# Designing a minibinder for DNA polymerase III subunit epsilon

The target is DNA polymerase III subunit epsilon from Bacillales.

Target sequence: MIHWVKQMSEKFSIPLVTSLNPNSFEHHSFMRQLQKDLKAQKPMNTPLQSLKITVIDFETSGFYPTGGDEILSIGAVKIRNGDVKYDETFYETIQTPELLTDDIASLTGLSAADLAEGKPLKTTLRAFYQFVGTDLLVAHHSGHEKAFLQQASHRVFGHSMRHRLLDTSFLYRAACHHTSKKTLEECCNYYRIPVEGRHHALSDAFLAARLWSASLRDVLDQGLLNLSDVYTYLSRSRIL

Starting binder: SEEEEEDAADELEIALLSDGPDGMARAALAFKKRARARGKTVTPEQMFRIFLKATGNQKLAKILFDEYMELYGNQ

All structures and binding effects here are computed predictions, and none has been tested by experiment.

## Trial 1

What happens when the binder takes methionine in place of Glu6 and tyrosine in place of Leu60?

It is predicted to bind far worse, so the starting design remains the incumbent, the best so far. Glu6, in helix 1, has no lasting contact, but Leu60, in helix 4, rests against the target's Ser228, Tyr231 and Thr232. The variant finds no reliable placement, and either swap could be responsible.

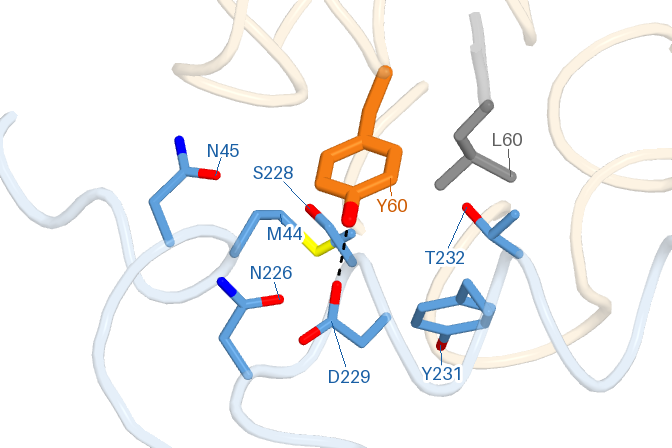
Tyrosine (orange) in place of Leu60 (gray), near the target's Ser228, Tyr231 and Thr232 (blue). These views use one predicted model apiece and draw its polar contacts as dashes; the text counts only contacts that most of the models share.

## Trial 2

What about phenylalanine in place of Leu60, on its own?

Predicted binding is far worse, with no dependable complex. Both side chains are hydrophobic, so the likely issue is shape: a flat, rigid ring may not fit where leucine meets the target helix bearing Tyr231.

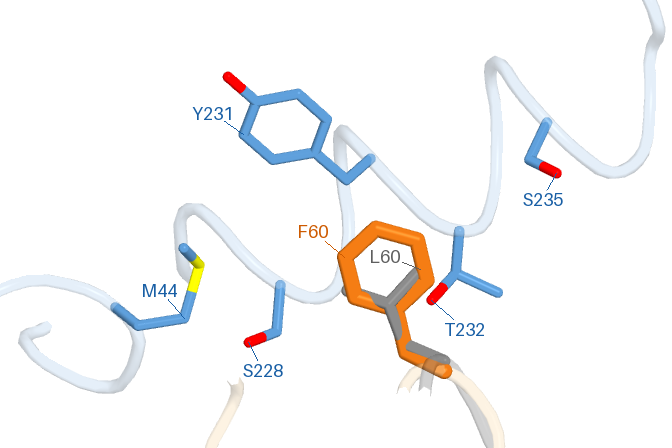
Phenylalanine in place of Leu60, near the target's Ser228, Tyr231 and Thr232.

## Trial 3

How does the binder fare with glutamate in place of Asp10, glutamine in place of Glu13 and alanine in place of Leu17?

It is expected to bind far worse. All three lie in helix 1. Asp10 forms salt bridges with the target's Arg162 and Arg164, Glu13 also pairs with Arg164, and Leu17 nestles among the target's Met44, Arg164, Leu166 and Tyr231. Losing a charge and most of a hydrophobic side chain could each help explain why no clear docking emerges.

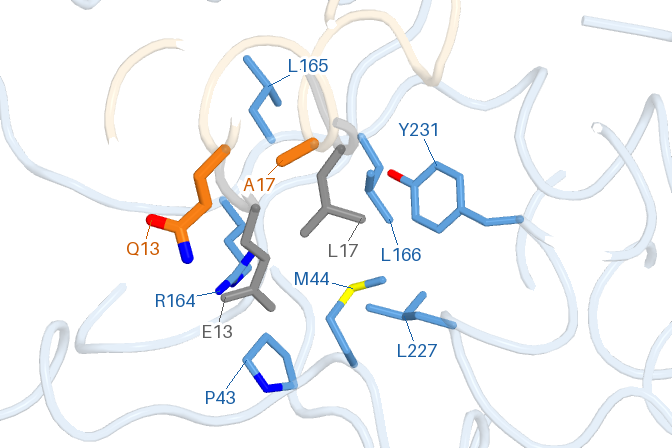
Alanine in place of Leu17 and glutamine in place of Glu13, near the target's Met44, Arg164 and Leu166.

## Trial 4

What follows from asparagine in place of Leu17, alanine in place of Gly56 and leucine in place of Lys59?

The prediction is far worse binding, with the binder's position uncertain. Asparagine brings a polar amide to Leu17's largely oily surroundings, a plausible cost. But Gly56, a loop residue whose backbone hydrogen-bonds to the target's Asn45, and Lys59, beside the target's Arg236, change too.

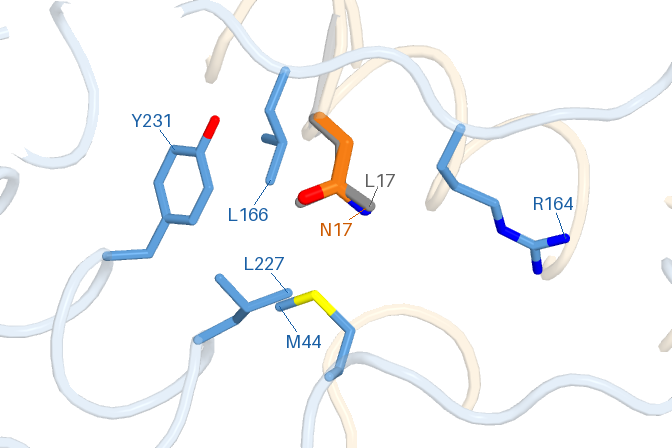
Asparagine in place of Leu17, overlaid on the earlier pose near the target's Met44, Leu166 and Tyr231.

## Trial 5

How do glutamate in place of Asp7 and tyrosine in place of Leu60 work together?

The pair is predicted to bind far worse and yields no trustworthy complex. Glutamate keeps the charge that pairs Asp7, in helix 1, with the target's Lys39, so suspicion falls more on the ring at position 60.

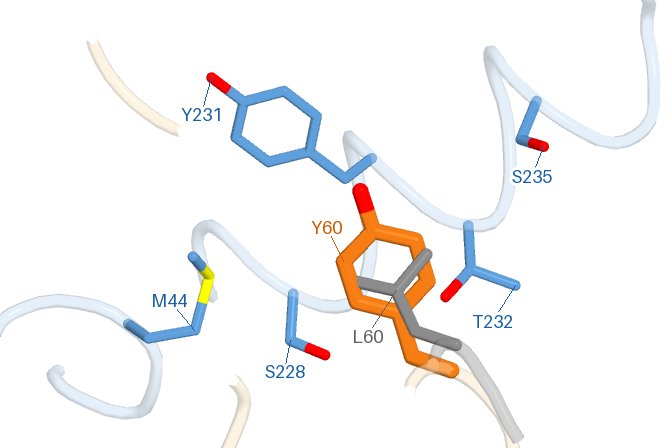
Tyrosine in place of Leu60, near the target's Met44, Tyr231 and Thr232.

## Trial 6

What comes of alanine in place of Leu17 and serine in place of Gly20?

Modeled binding is far worse, and docking is unresolved. Gly20, in a loop, only grazes the target's Tyr231. Alanine probably leaves Leu17's hydrophobic space underfilled, although serine could also disturb the loop.

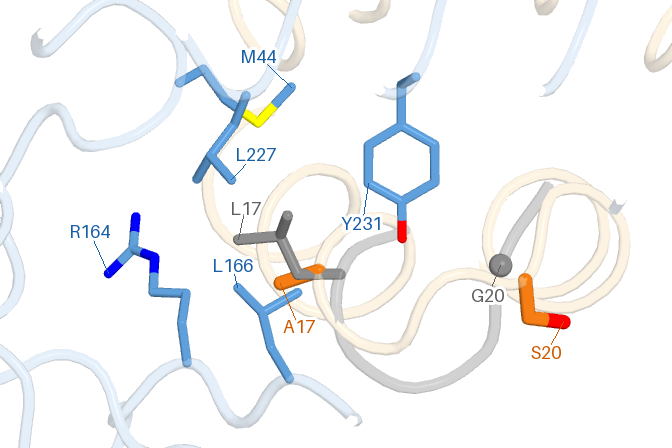
Alanine in place of Leu17 and serine in place of Gly20, overlaid on the earlier pose near the target's Leu166 and Tyr231.

## Trial 7

What does tyrosine in place of Leu16 do?

This lone swap is predicted to make binding far worse. Leu16, in helix 1, lies against the target's Met44 and Tyr231, with its backbone hydrogen-bonded to Tyr231. The variant has no convincing placement, perhaps because the ring crowds those neighbors.

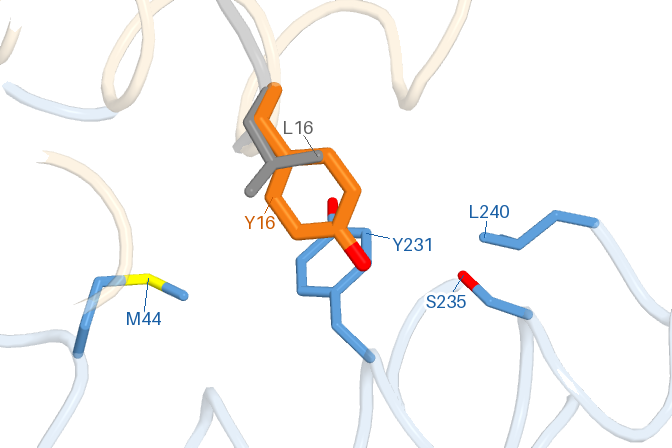
Tyrosine in place of Leu16, overlaid on the earlier pose near the target's Met44 and Tyr231.

## Trial 8

What is the effect of serine in place of Glu3, asparagine in place of Asp10 and alanine in place of Glu13?

The binder is expected to bind far worse, without a clear orientation. Glu3 has no regular target partner, but the other swaps remove both acids facing the target's Arg162 and Arg164. That suggests negative charge matters here, though alanine also trims the side chain touching the target's Pro43 and Met44.

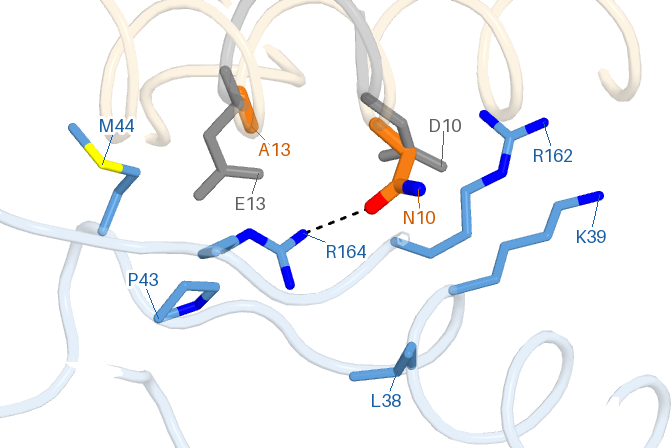
Asparagine in place of Asp10 and alanine in place of Glu13, near the target's Arg162 and Arg164.

## Trial 9

How does glutamate in place of Lys59 affect the binder?

It is predicted to bind better and becomes the incumbent. Lys59, in helix 4, holds a positive charge close to the target's positive Arg236. Glu59 forms a salt bridge with that arginine and touches the target's Thr232. Turning repulsion into attraction likely explains the gain.

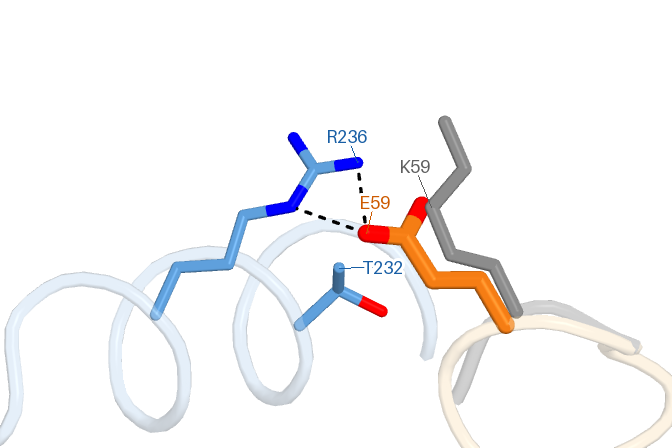
Glutamate in place of Lys59, near the target's Thr232 and Arg236.

## Trial 10

What happens with histidine in place of Gly56?

Predicted binding is worse, so Gly56 stays. In the incumbent, glycine only brushes the target's Asn45. Histidine makes a backbone hydrogen bond there and reaches the target's Met44. However, the binder's Thr55 loses its own bond to Asn45, and Leu60 loses touch with the target's Ser228. The new contacts seem to come at their neighbors' expense.

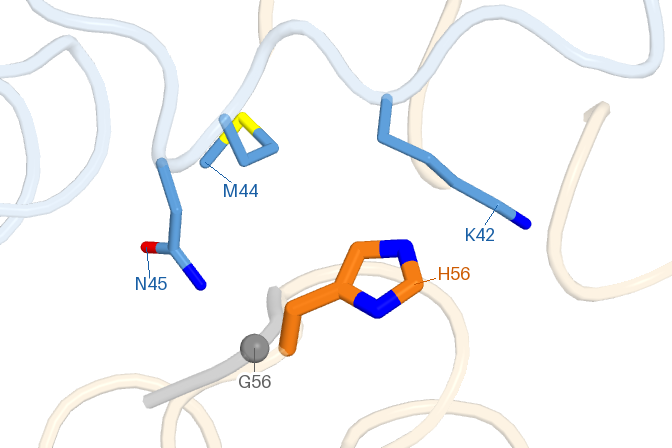
Histidine in place of Gly56, near the target's Met44 and Asn45.

## Trial 11

What results from histidine in place of Leu16, valine in place of Leu60 and phenylalanine in place of Ile63?

The variant is modeled to bind far worse and cannot be reliably docked. Both leucines meet the target's Tyr231, while Ile63, in helix 4, skims its Ser235 and Arg236. Histidine is more polar, valine shorter and phenylalanine bulkier, and their effects cannot be separated.

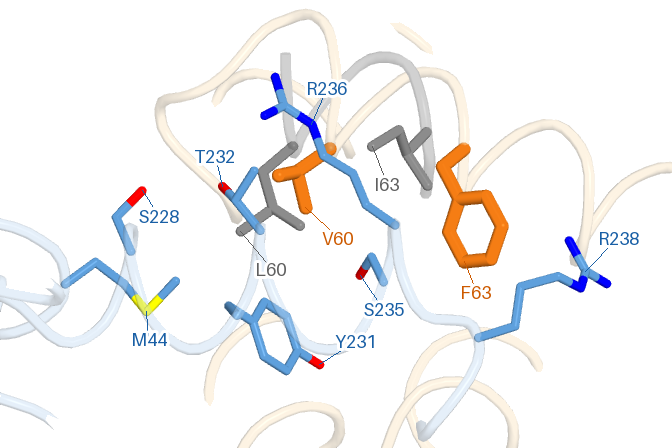
Valine in place of Leu60 and phenylalanine in place of Ile63, near the target's Tyr231, Ser235 and Arg236.

## Trial 12

What about asparagine in place of Ile14 and leucine in place of Glu67?

Together they are predicted to bind better, and both enter the incumbent. Ile14, in helix 1, leans on the target's Arg162 and Arg164. Asn14 instead hydrogen-bonds to the backbone of the target's Leu165, suggesting that this strand suits a polar partner. Leu67, in helix 4, grazes the target's Arg238, where glutamate had no steady contact.

The binder's Leu17 also gains a backbone-to-backbone hydrogen bond with the target's Asp167, while its Glu13 and Ile63 settle against the target's Arg164 and Arg236, respectively. Neither swap can take sole credit.

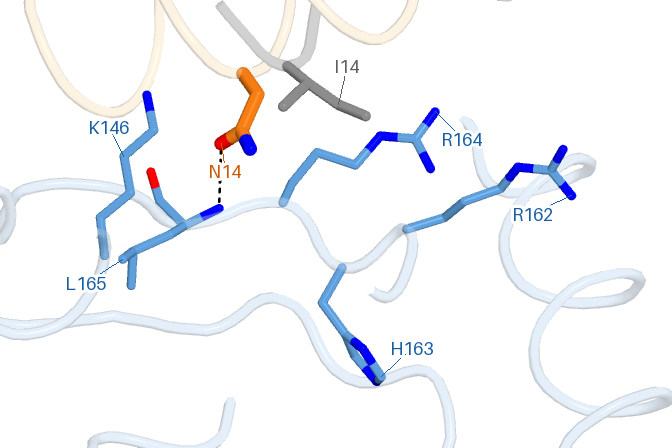
Asparagine in place of Ile14, near the target's Arg162, Arg164 and Leu165.

## Trial 13

How does this incumbent respond to tyrosine in place of Leu60?

It is predicted to bind far worse, with no secure placement. Tyrosine alone is enough to do this, echoing phenylalanine: the space by the target's Ser228, Tyr231 and Thr232 appears unsuited to a ring.

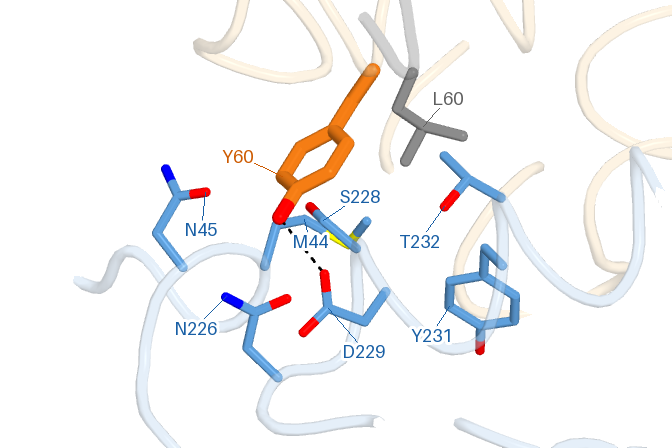
Tyrosine in place of Leu60, near the target's Ser228, Tyr231 and Thr232.

## Trial 14

What follows from methionine in place of Leu16 and serine in place of Leu60?

Far worse binding is predicted, and no well-defined complex forms. Flexible methionine and small, polar serine replace two leucines that meet the target's Tyr231. Either may spoil the fit, but with rings and valine also faring poorly, position 60 seems to favor leucine's particular shape.

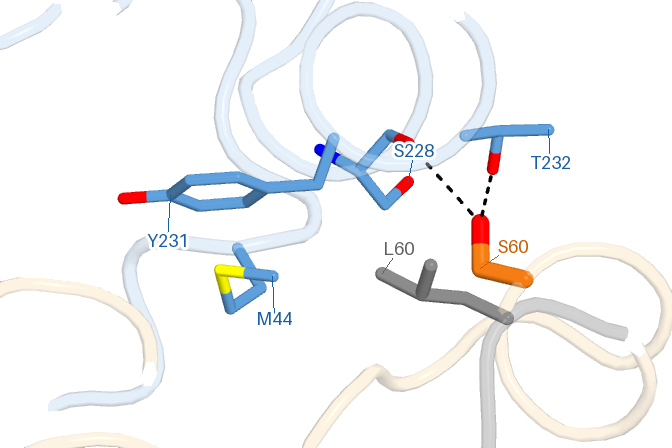
Serine in place of Leu60, near the target's Ser228, Tyr231 and Thr232.

## Trial 15

What do phenylalanine in place of Leu17 and serine in place of Pro21 bring?

The binder is expected to bind worse, so neither is kept. Phe17 reaches the target's Leu136 and Leu227, but loses Leu17's contact with Tyr231 and backbone bonds to Tyr231 and Asp167. Ser21, in helix 2, keeps only one of proline's light contacts, with the target's Ser235.

The binder's Leu60 gains the target's Met44, but Glu13 leaves the target's Pro43 and Met44, and Asp10 loses its bridge to the target's Arg164. The ring may displace helix 1, though serine could contribute.

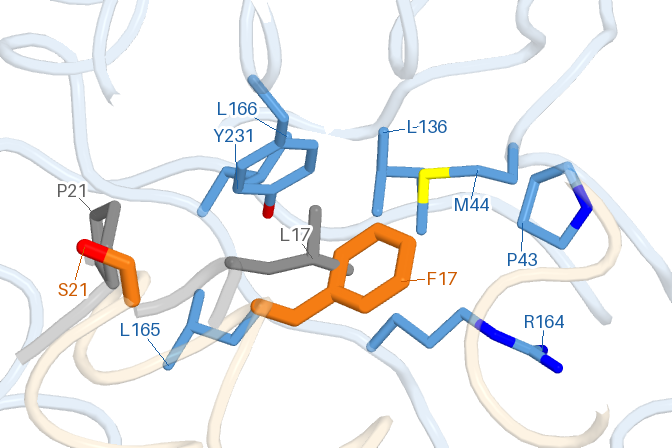
Phenylalanine in place of Leu17 and serine in place of Pro21, with the target's Met44, Leu136 and Tyr231.

## Trial 16

How does the binder fare with glutamate in place of Asp22, leucine in place of Ile63 and leucine in place of Met69?

It is predicted to bind better, and all three carry forward. Ile63 rests only on the target's Arg236, whereas Leu63 also covers Thr232 and Ser235. In helix 2, the longer Glu22 reaches the target's Leu240, which aspartate did not. Position 69, in helix 4, stays off the interface.

The binder's Pro21 and Leu67 also settle onto the target's Tyr231 and Leu240, respectively. Broader packing probably helps, but no swap is isolated.

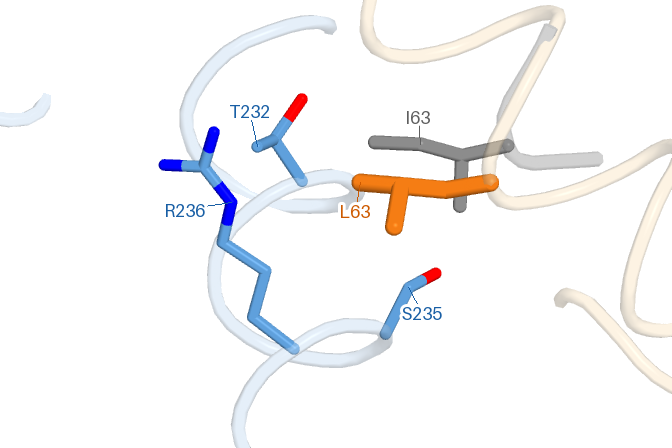
Leucine in place of Ile63, near the target's Thr232, Ser235 and Arg236.

## Trial 17

What comes of isoleucine in place of Leu17, glutamine in place of Asn57 and phenylalanine in place of Leu63?

Predicted binding is far worse, with docking uncertain, so the incumbent stands. Isoleucine branches closer to the backbone, glutamine lengthens a loop side chain touching the target's Ser228, and phenylalanine adds bulk by the target's Arg236. Any of these could upset a close fit.

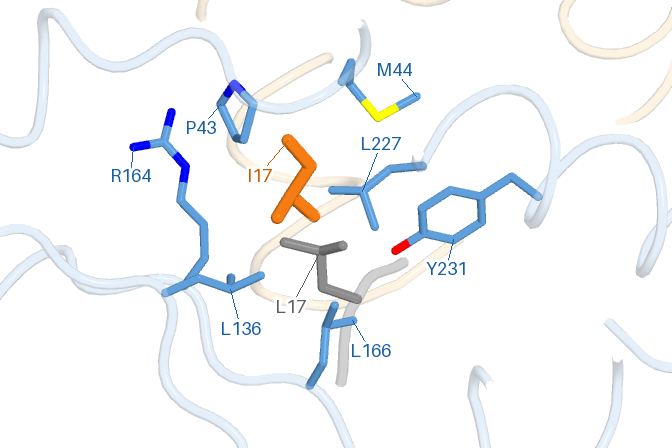
Isoleucine in place of Leu17, near the target's Met44, Leu166 and Tyr231.

## The final design

The best design comes from trial 16 and is predicted to bind far better than the start. It carries Asn14, Glu22, Glu59, Leu63, Leu67 and Leu69, although Asn14's hydrogen bond is not among its final contacts.

Final binder: SEEEEEDAADELENALLSDGPEGMARAALAFKKRARARGKTVTPEQMFRIFLKATGNQELAKLLFDLYLELYGNQ

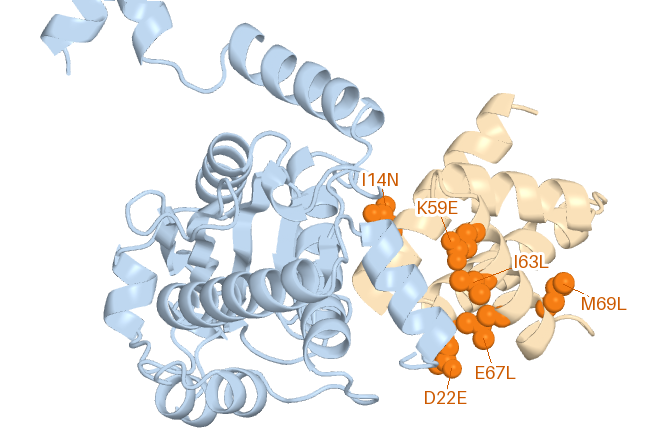
The final complex, with the target pale blue, the binder pale orange and changed side chains as orange spheres.

## What this target wants

The predictions favor leucines at binder positions 16, 17 and 60, gathered around the target's Tyr231. Leucines at 63 and 67, with Pro21 and Glu22, extend the packing toward the target's Arg236 and Leu240.

They also favor acids facing arginines: binder Glu13 opposite target Arg164, and binder Glu59 opposite target Arg236. The binder's Ser18 hydrogen-bonds to the target's Ser142, Lys146 and Leu165, while the backbone of its Thr55 and Gly56 holds the target's Asn45.

The clearest things to avoid are aromatic rings at binder positions 16 and 60, histidine at 56 and a positive charge at 59. Replacing Leu17 or removing the acids at 10 and 13 also looks unfavorable, though those swaps appear only in combinations.